Student: The target is a bacterial HTH cro/C1-type domain-containing protein: MGLILKNRLKELRARDGINQTELAKLTGVSRQTISLIERGEYTPSVIIAMKVSQVFKESLENVFSLVSTEE

The starting antibody Fv, with its heavy chain (HC) and light chain (LC) each numbered sequentially, is: VH: EVKLLESGPGLVAPSESLSITCTISGFSLTNSAVSWIRQPPGKGLEWLGVIRGSGSKAFNSLFKSRLSITRDNSKSQVFLEMDSLQTDDTAMYYCAKSTAEIGFDYWGQGTSVTVSS VL: EIVMTQSPKFMSTSIGDRVNITCKATQNIKDDVTWYQQKPGQSPQALIFLASKRVTGVPARFTGSGSGTDFTLTINNVKSEDLADYFCLQDYNGPRTFGSGTKLEIK

Computed backbone of the complex, before any changes:
Amino acid sequence: MGLILKNRLKELRARDGINQTELAKLTGVSRQTISLIERGEYTPSVIIAMKVSQVFKESLENVFSLVSTEE
Amino acid sequence: EVKLLESGPGLVAPSESLSITCTISGFSLTNSAVSWIRQPPGKGLEWLGVIRGSGSKAFNSLFKSRLSITRDNSKSQVFLEMDSLQTDDTAMYYCAKSTAEIGFDYWGQGTSVTVSS
Amino acid sequence: EIVMTQSPKFMSTSIGDRVNITCKATQNIKDDVTWYQQKPGQSPQALIFLASKRVTGVPARFTGSGSGTDFTLTINNVKSEDLADYFCLQDYNGPRTFGSGTKLEIK
């Protein structure tokens, strides 16, 4: 019973040819942090999430979405 | 399955222009980055440039003044144009698709271009 | 641009041998190295990404190591089908650049 934050980082990195290292540099975090976000093991701050979305030129809601664990 | 296939002129005279078409299948150009890479005979690989899913582009600065990369999403084609060819532009030309983990994961078979009078 | 200095340029070896191929980067590129194999008449295929991670389907005798500036591709128990050119790619910054390549010949 809760919320899971889903993301499109892996998809969008493939779309734009951006590896985790480049995304990390552009957003001011470590590559390991990007990896954790992608796997859903770290919930980014709103500032980091907005920076990520801006790198891909997408709205925040197009990159991150909340999903209920109860369907 | 992901496939890429290059088609080019084969032989180009010095000072002329090169046009190569990369025809893709198994993925959408709006969802993937496609790069052009060449390999001169007996030498290493040189990255030329990329067109991304968004349509944005980046070029190797050594070639930027002579290169144009465009695409037609409805035909699943990426185009490489290169001006002012010289004999040292003789190479095998490849298009390649990145995945999230591997920068050039799927490659076409390549098309040979010889610059000779 | 980041220069990848690859050695050796040529290597002749016997089946069953262990082979080391090195790439040295002109700056710290962390682990953003991909190793490629190019068999005669074929396009390149990725073997190792992120310096040490094997691409699915690549035999375990291929291993990658190193970080920062010095990277090694190791081929253990060389087989006849390993006849190829091998090269590294840096995917860290700027224009992507490749090592000059190593031609592996089997005696």

Tutor: All structures and mutation effects here come from computer predictions, not measurements.

Student: Is LC K30L a gain or a loss for binding?

Tutor: Seemingly a gain, by the prediction. In CDR-L1, Lys30 has no stable contact, while leucine brushes the target's Thr21. That small nonpolar contact may help, as may removing a positive charge near the target's Arg31. This variant becomes the baseline.

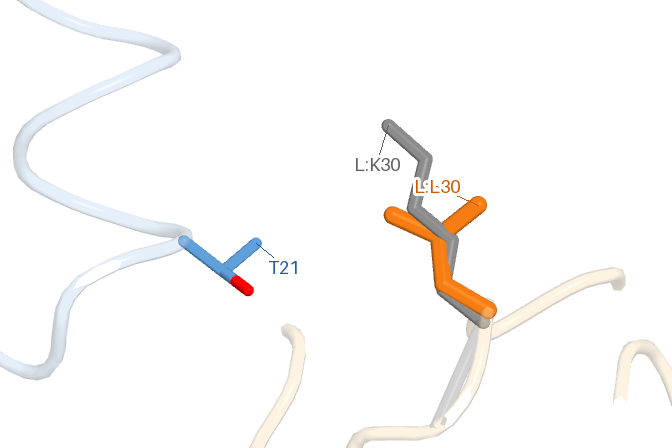
LC K30L beside target Thr21, with the old side chain gray, the new one orange and target residues blue. Each close-up shows one of several predicted models, with close polar atoms joined by dashes; a bond that most other predictions lack is treated as absent in the text.

Student: Does HC S32A improve, impair or maintain binding?

Tutor: It likely maintains it. Serine and alanine at this CDR-H1 position both graze the target's Ala14 and Arg15, so the hydroxyl seems dispensable. HC Ala33 comes to rest against target Asp16, with no clear benefit. The baseline stays.

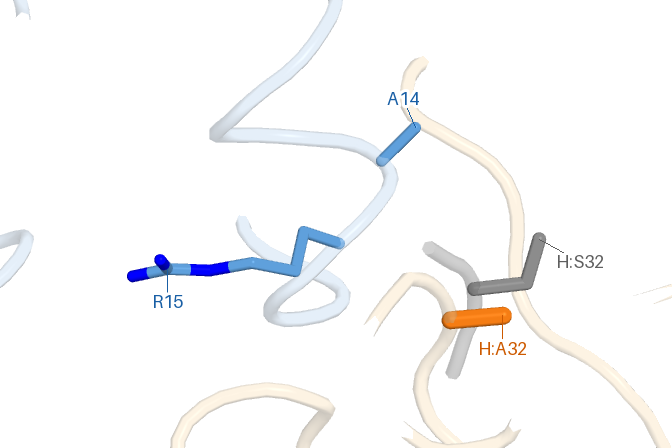
HC S32A with target Ala14 and Arg15.

Student: Gain, loss or no change from HC A33N/R52N/T99V?

Tutor: A large predicted loss. In the baseline, Ala33 makes a backbone hydrogen bond with target Arg15, Arg52 lies against target Asp16 and bonds to its backbone, and Thr99 skims target Ala14. The variant has no reliable placement on the target. Shortening Arg52 or crowding position 33 could be responsible, but the mutations cannot be separated.

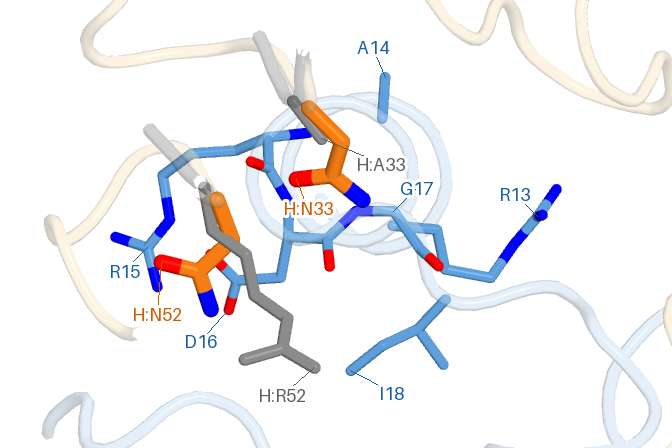
HC A33N/R52N laid onto the earlier design's pose, with target Arg13 through Ile18.

Student: Does LC G94E leave binding better or worse than the baseline?

Tutor: Much worse, as modelled. Gly94 in CDR-L3 has no lasting contact, and glutamate puts a negative charge near the target's Glu22. Repulsion plausibly matters on this baseline, even though HC Ala100 and Glu101 gain packing against target Arg13 and Lys10, respectively.

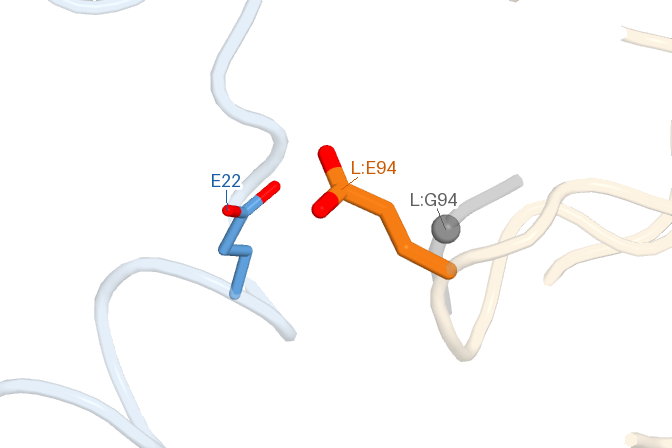
LC G94E near target Glu22.

Student: Does HC G53Y make the antibody stick better?

Tutor: No, predicted binding is far worse. Gly53 in CDR-H2 hydrogen-bonds backbone to backbone with target Arg15, and with tyrosine the complex has no convincing arrangement. Such a close approach may leave no room for a side chain.

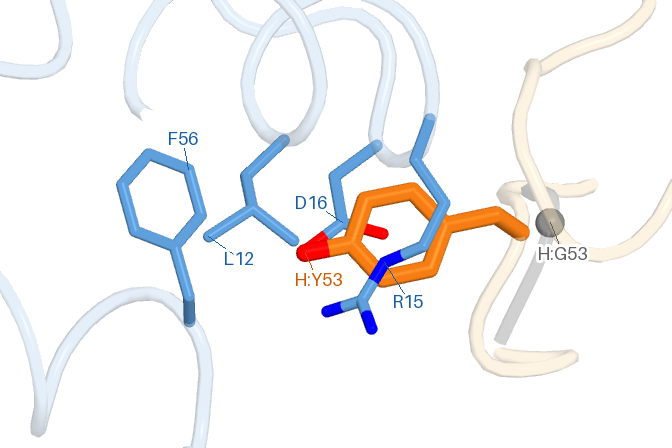
HC G53Y laid onto the earlier design's pose, with target Leu12, Arg15, Asp16 and Phe56.

Student: What's the likely effect of HC S32A/T99N with LC N93D?

Tutor: Likely a loss in binding. LC Asp93 turns a glancing contact with target Lys25 into a salt bridge, and HC Ala32 still grazes target Ala14 and Arg15. But HC Asn99 loses threonine's light touch on Ala14, and HC Ala100 stops packing against target Lys10. Disturbing CDR-H3 may be the cost, though T99N is not isolated.

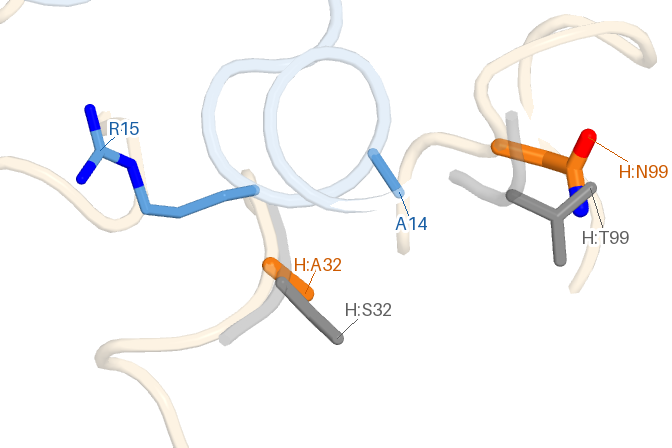
HC S32A/T99N with target Ala14 and Arg15.

Student: Is HC S32W a gain or a loss?

Tutor: Seemingly a heavy loss. Serine's light contact with target Ala14 and Arg15 gives way to a model with no dependable binding position. Since alanine is tolerated, tryptophan is probably too bulky.

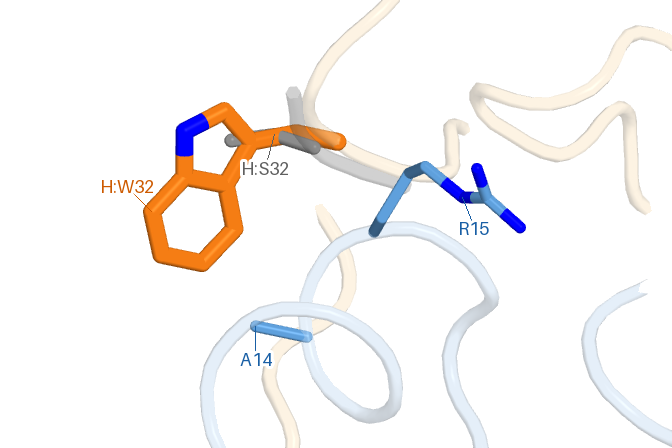
HC S32W with target Ala14 and Arg15.

Student: Does HC S32A/S98M with LC D91N improve, impair or maintain binding?

Tutor: It likely improves it. HC Ala32 and Met98 keep the serines' faint contacts, with target Ala14 and Arg15 and with Gly17, respectively. LC Asn91 keeps its backbone hydrogen bond to target Asn19 but drops aspartate's side-chain bond. HC Ser54 gains backbone and side-chain bonds to target Asp16, while HC Ala100 trades its Lys10 contact and Arg13 hydrogen bond for packing against Arg13.

S32A alone changes little, but no single mutation can take the credit. All three enter the baseline.

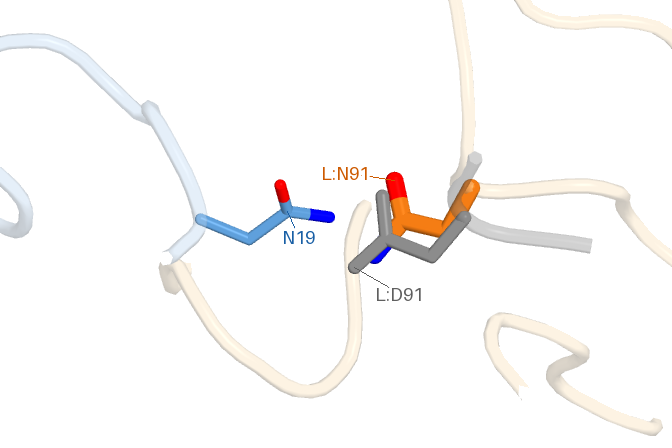
LC D91N with target Asn19.

Student: Gain, loss or no change from HC G53I/S54D/A100N?

Tutor: A large computed loss, with no trustworthy docked position. The baseline has Gly53 bonded to target Arg15, Ser54 bonded to Asp16 and Ala100 against Arg13. Isoleucine may crowd the first site, aspartate may repel Asp16, and asparagine may fit poorly at the last. Any of these could suffice.

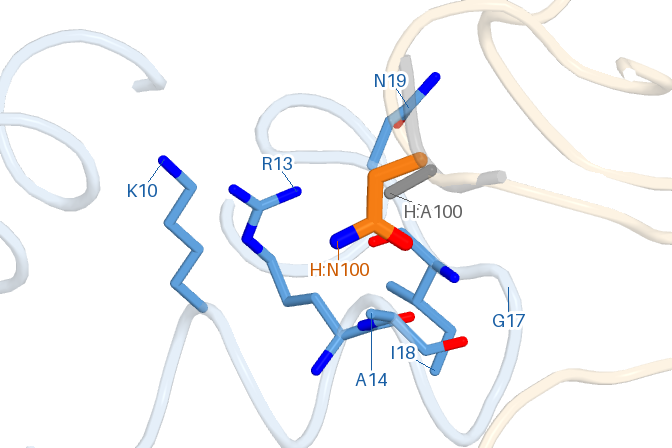
HC A100N laid onto the earlier design's pose, with target Lys10, Arg13, Ala14, Gly17, Ile18 and Asn19.

Student: Does HC G53S leave binding better or worse?

Tutor: Far worse, by the prediction. Even serine, replacing the glycine that bonds to target Arg15, leaves the antibody's placement uncertain. The site seems to need either the absence of a side chain or a backbone shape that glycine adopts easily.

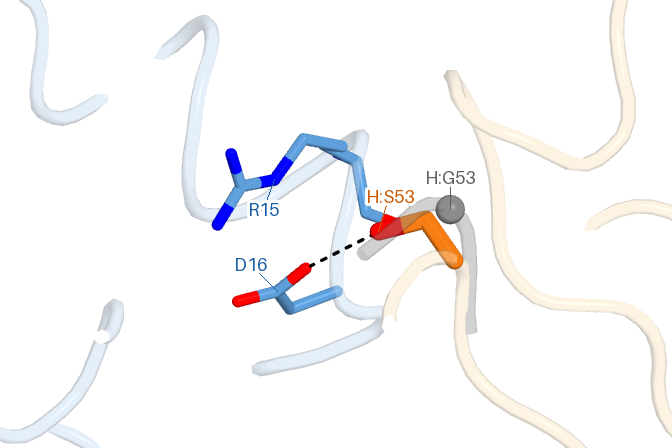
HC G53S with target Arg15 and Asp16.

Student: On the present baseline, does LC G94E make the antibody stick better?

Tutor: Yes, predicted binding improves, and this becomes the baseline. Glutamate again replaces a glycine without stable contacts and sits near target Glu22, so the contacts do not explain the reversal. Perhaps LC D91N, by removing a nearby negative charge, makes another tolerable, but HC S32A/S98M has also arrived since. A mutation's effect can depend on its background.

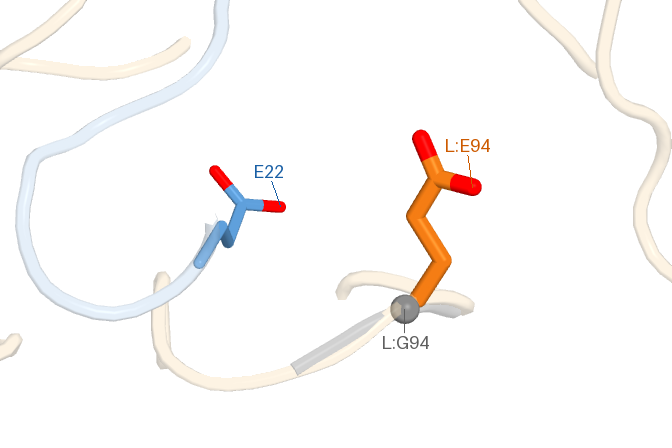
LC G94E near target Glu22.

Student: What's the likely effect of LC N93D alone?

Tutor: Likely no real change. Asn93 now hydrogen-bonds to target Lys25, and aspartate makes this a salt bridge, while LC Leu30 settles against target Arg31. Charged groups are costly to strip of water, which may cancel the added attraction. The baseline keeps asparagine.

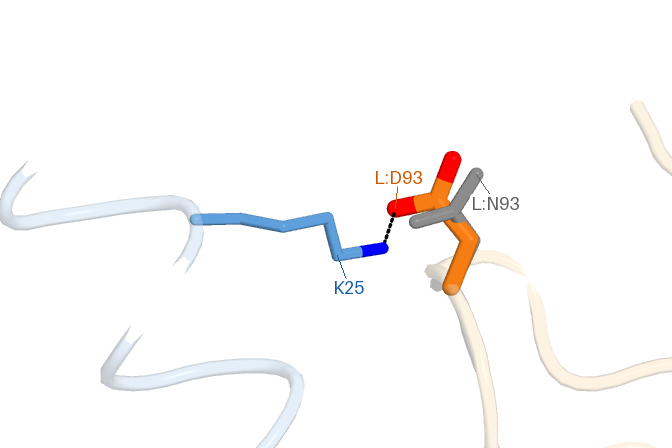
LC N93D with target Lys25.

Student: Is LC L30I a gain or a loss?

Tutor: Seemingly a loss, as modelled. Leucine brushes target Thr21 and Arg31, but isoleucine reaches only Thr21. LC Asp32 switches its hydrogen bond from Thr21 to target Asn19, and HC Arg52 and Ser54 lose their side-chain bonds to target Asp16. Branching nearer the backbone may shift the loop and, with it, the wider fit.

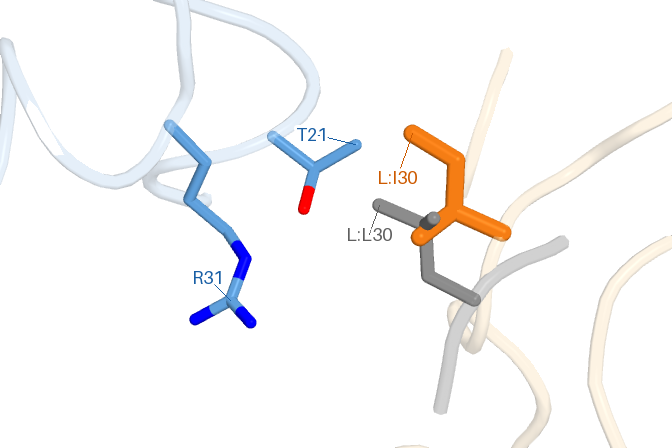
LC L30I with target Thr21 and Arg31.

Student: Does LC D31Y improve, impair or maintain binding?

Tutor: It likely impairs it. Asp31 forms a salt bridge with target Arg31. Tyrosine instead lies against that arginine and hydrogen-bonds to it, and HC Ser56 gains contact with target Lys57. These apparently do not make up for the lost charge pairing.

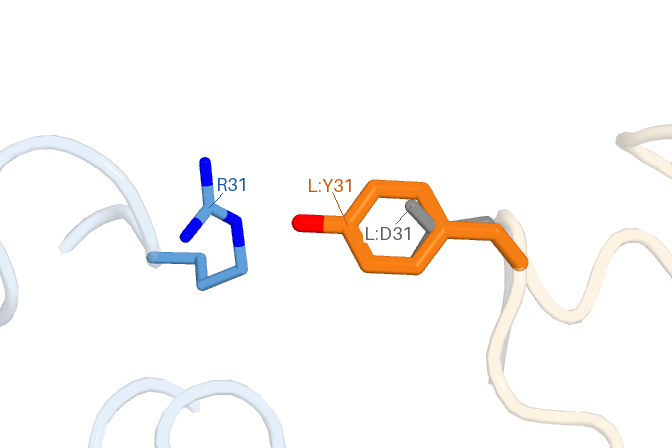
LC D31Y with target Arg31.

Student: Gain, loss or no change from HC A58V?

Tutor: Essentially no predicted change. Neither residue holds a contact with the target from this CDR-H2 position. Nearby, HC Arg52 gains packing on target Ile18 and HC Gly53 a backbone bond to target Asp16, while HC Ser54 loses its side-chain bond to Asp16. These shifts seem to balance, and alanine stays.

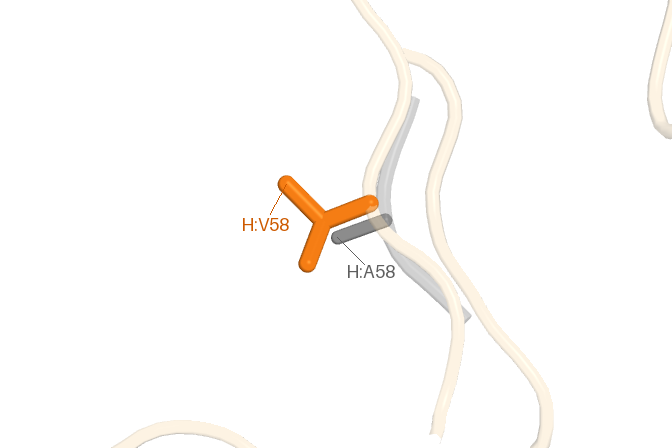
HC A58V, with no target residue close enough to be drawn.

Student: Does LC L30D leave binding better or worse?

Tutor: Much worse, according to the model. Aspartate still skims target Thr21 but loses leucine's touch on target Arg31, and LC Asp32 loses its salt bridge to that arginine. A third consecutive aspartate, beside LC Asp31 and Asp32, may unsettle the loop. Leucine outperforms lysine, isoleucine and aspartate, suggesting that both neutrality and shape matter.

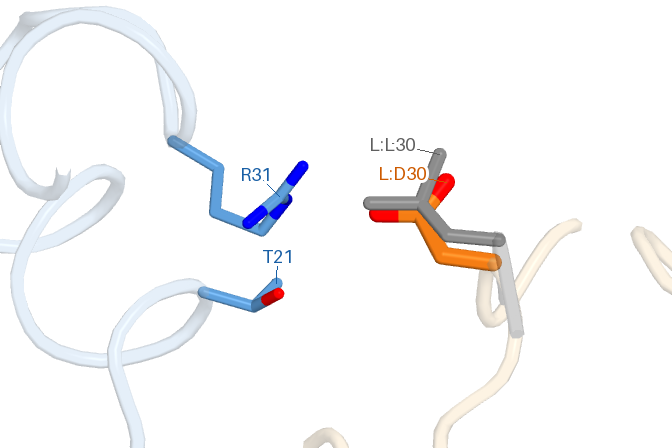
LC L30D with target Thr21 and Arg31.

Student: Does HC A32S with LC L30D/N91D make the antibody stick better?

Tutor: No, predicted binding is far worse. LC Asp91 regains its side-chain bond to target Asn19, and HC Ser32 grazes Ala14 and Arg15 as before, but LC Asp30 loses steady contact altogether. HC Ala33, Met98 and Ala100 gain contacts with target Ala14, Gly17 and Lys10, while Ala33 and HC Ser54 let go of Asp16. L30D is very damaging alone, so this says little about the two reversions.

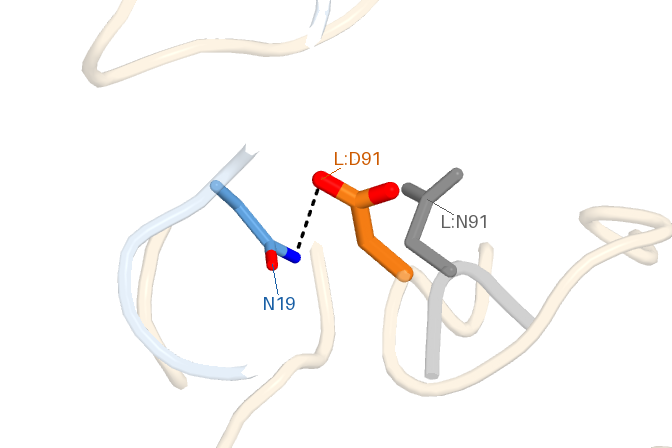
LC N91D with target Asn19.

Student: What's the likely effect of LC R96L?

Tutor: Likely a large loss in binding. Arg96 in CDR-L3 forms a salt bridge with target Glu22, whereas leucine makes no stable contact. HC Ser54 also loses its side-chain bond to target Asp16. Without the arginine, the neighbouring negative charges of LC Glu94 and target Glu22 are probably left uncompensated.

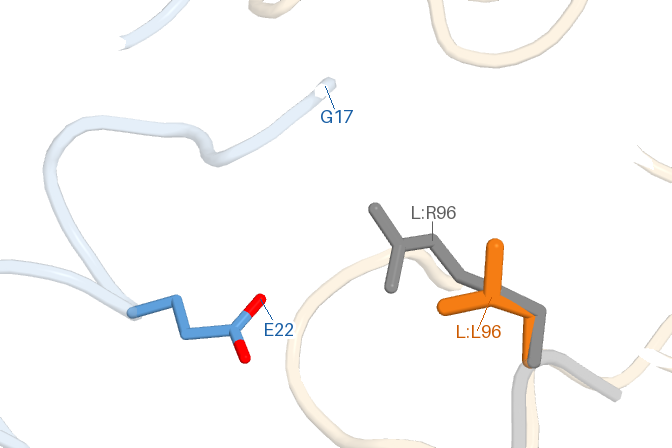
LC R96L with target Gly17 and Glu22.

Student: Which design is best overall?

Tutor: The one carrying HC S32A/S98M and LC K30L/D91N/G94E. Its interface is confidently modelled, and its predicted binding is far better than that of the start.

Its sequence is: VH: EVKLLESGPGLVAPSESLSITCTISGFSLTNAAVSWIRQPPGKGLEWLGVIRGSGSKAFNSLFKSRLSITRDNSKSQVFLEMDSLQTDDTAMYYCAKMTAEIGFDYWGQGTSVTVSS VL: EIVMTQSPKFMSTSIGDRVNITCKATQNILDDVTWYQQKPGQSPQALIFLASKRVTGVPARFTGSGSGTDFTLTINNVKSEDLADYFCLQNYNEPRTFGSGTKLEIK

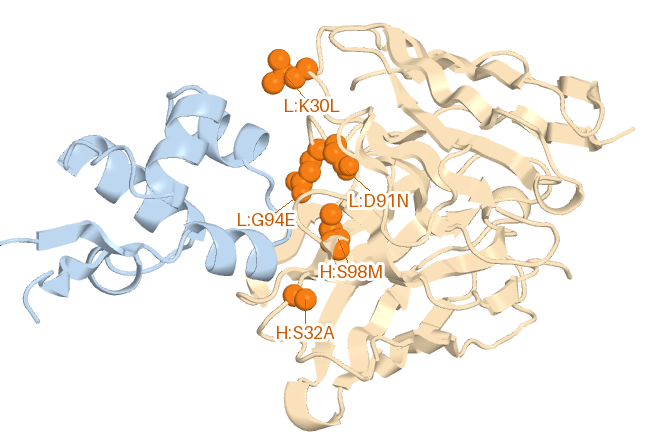
The whole final complex, with the target pale blue, the binder pale orange and side chains that differ from the start as orange spheres.

Student: What does this target want from a binder?

Tutor: The predictions favor a heavy chain that fits closely along target Arg13 to Asp16. HC Ala33 and Gly53 bond to the backbone of Arg15, HC Arg52 and Ser54 hydrogen-bond to Asp16, and HC Ala100 rests against Arg13. Position 53 appears to need glycine, and position 32 a small residue.

On the light chain, they favor complementary charges: Arg96 for target Glu22, and Asp31 and Asp32 for target Arg31. LC Asn91 bonds to Asn19 through its backbone, LC Tyr92 lies against Thr21 and Lys25, and either asparagine or aspartate at LC 93 serves Lys25. Leucine is the best residue tried at LC 30, while LC Glu94 helps only with HC S32A/S98M and LC D91N in place.

They argue against replacing HC Gly53, adding bulk at HC 32, putting charge or isoleucine at LC 30, and giving up the salt bridges of LC Asp31 or Arg96.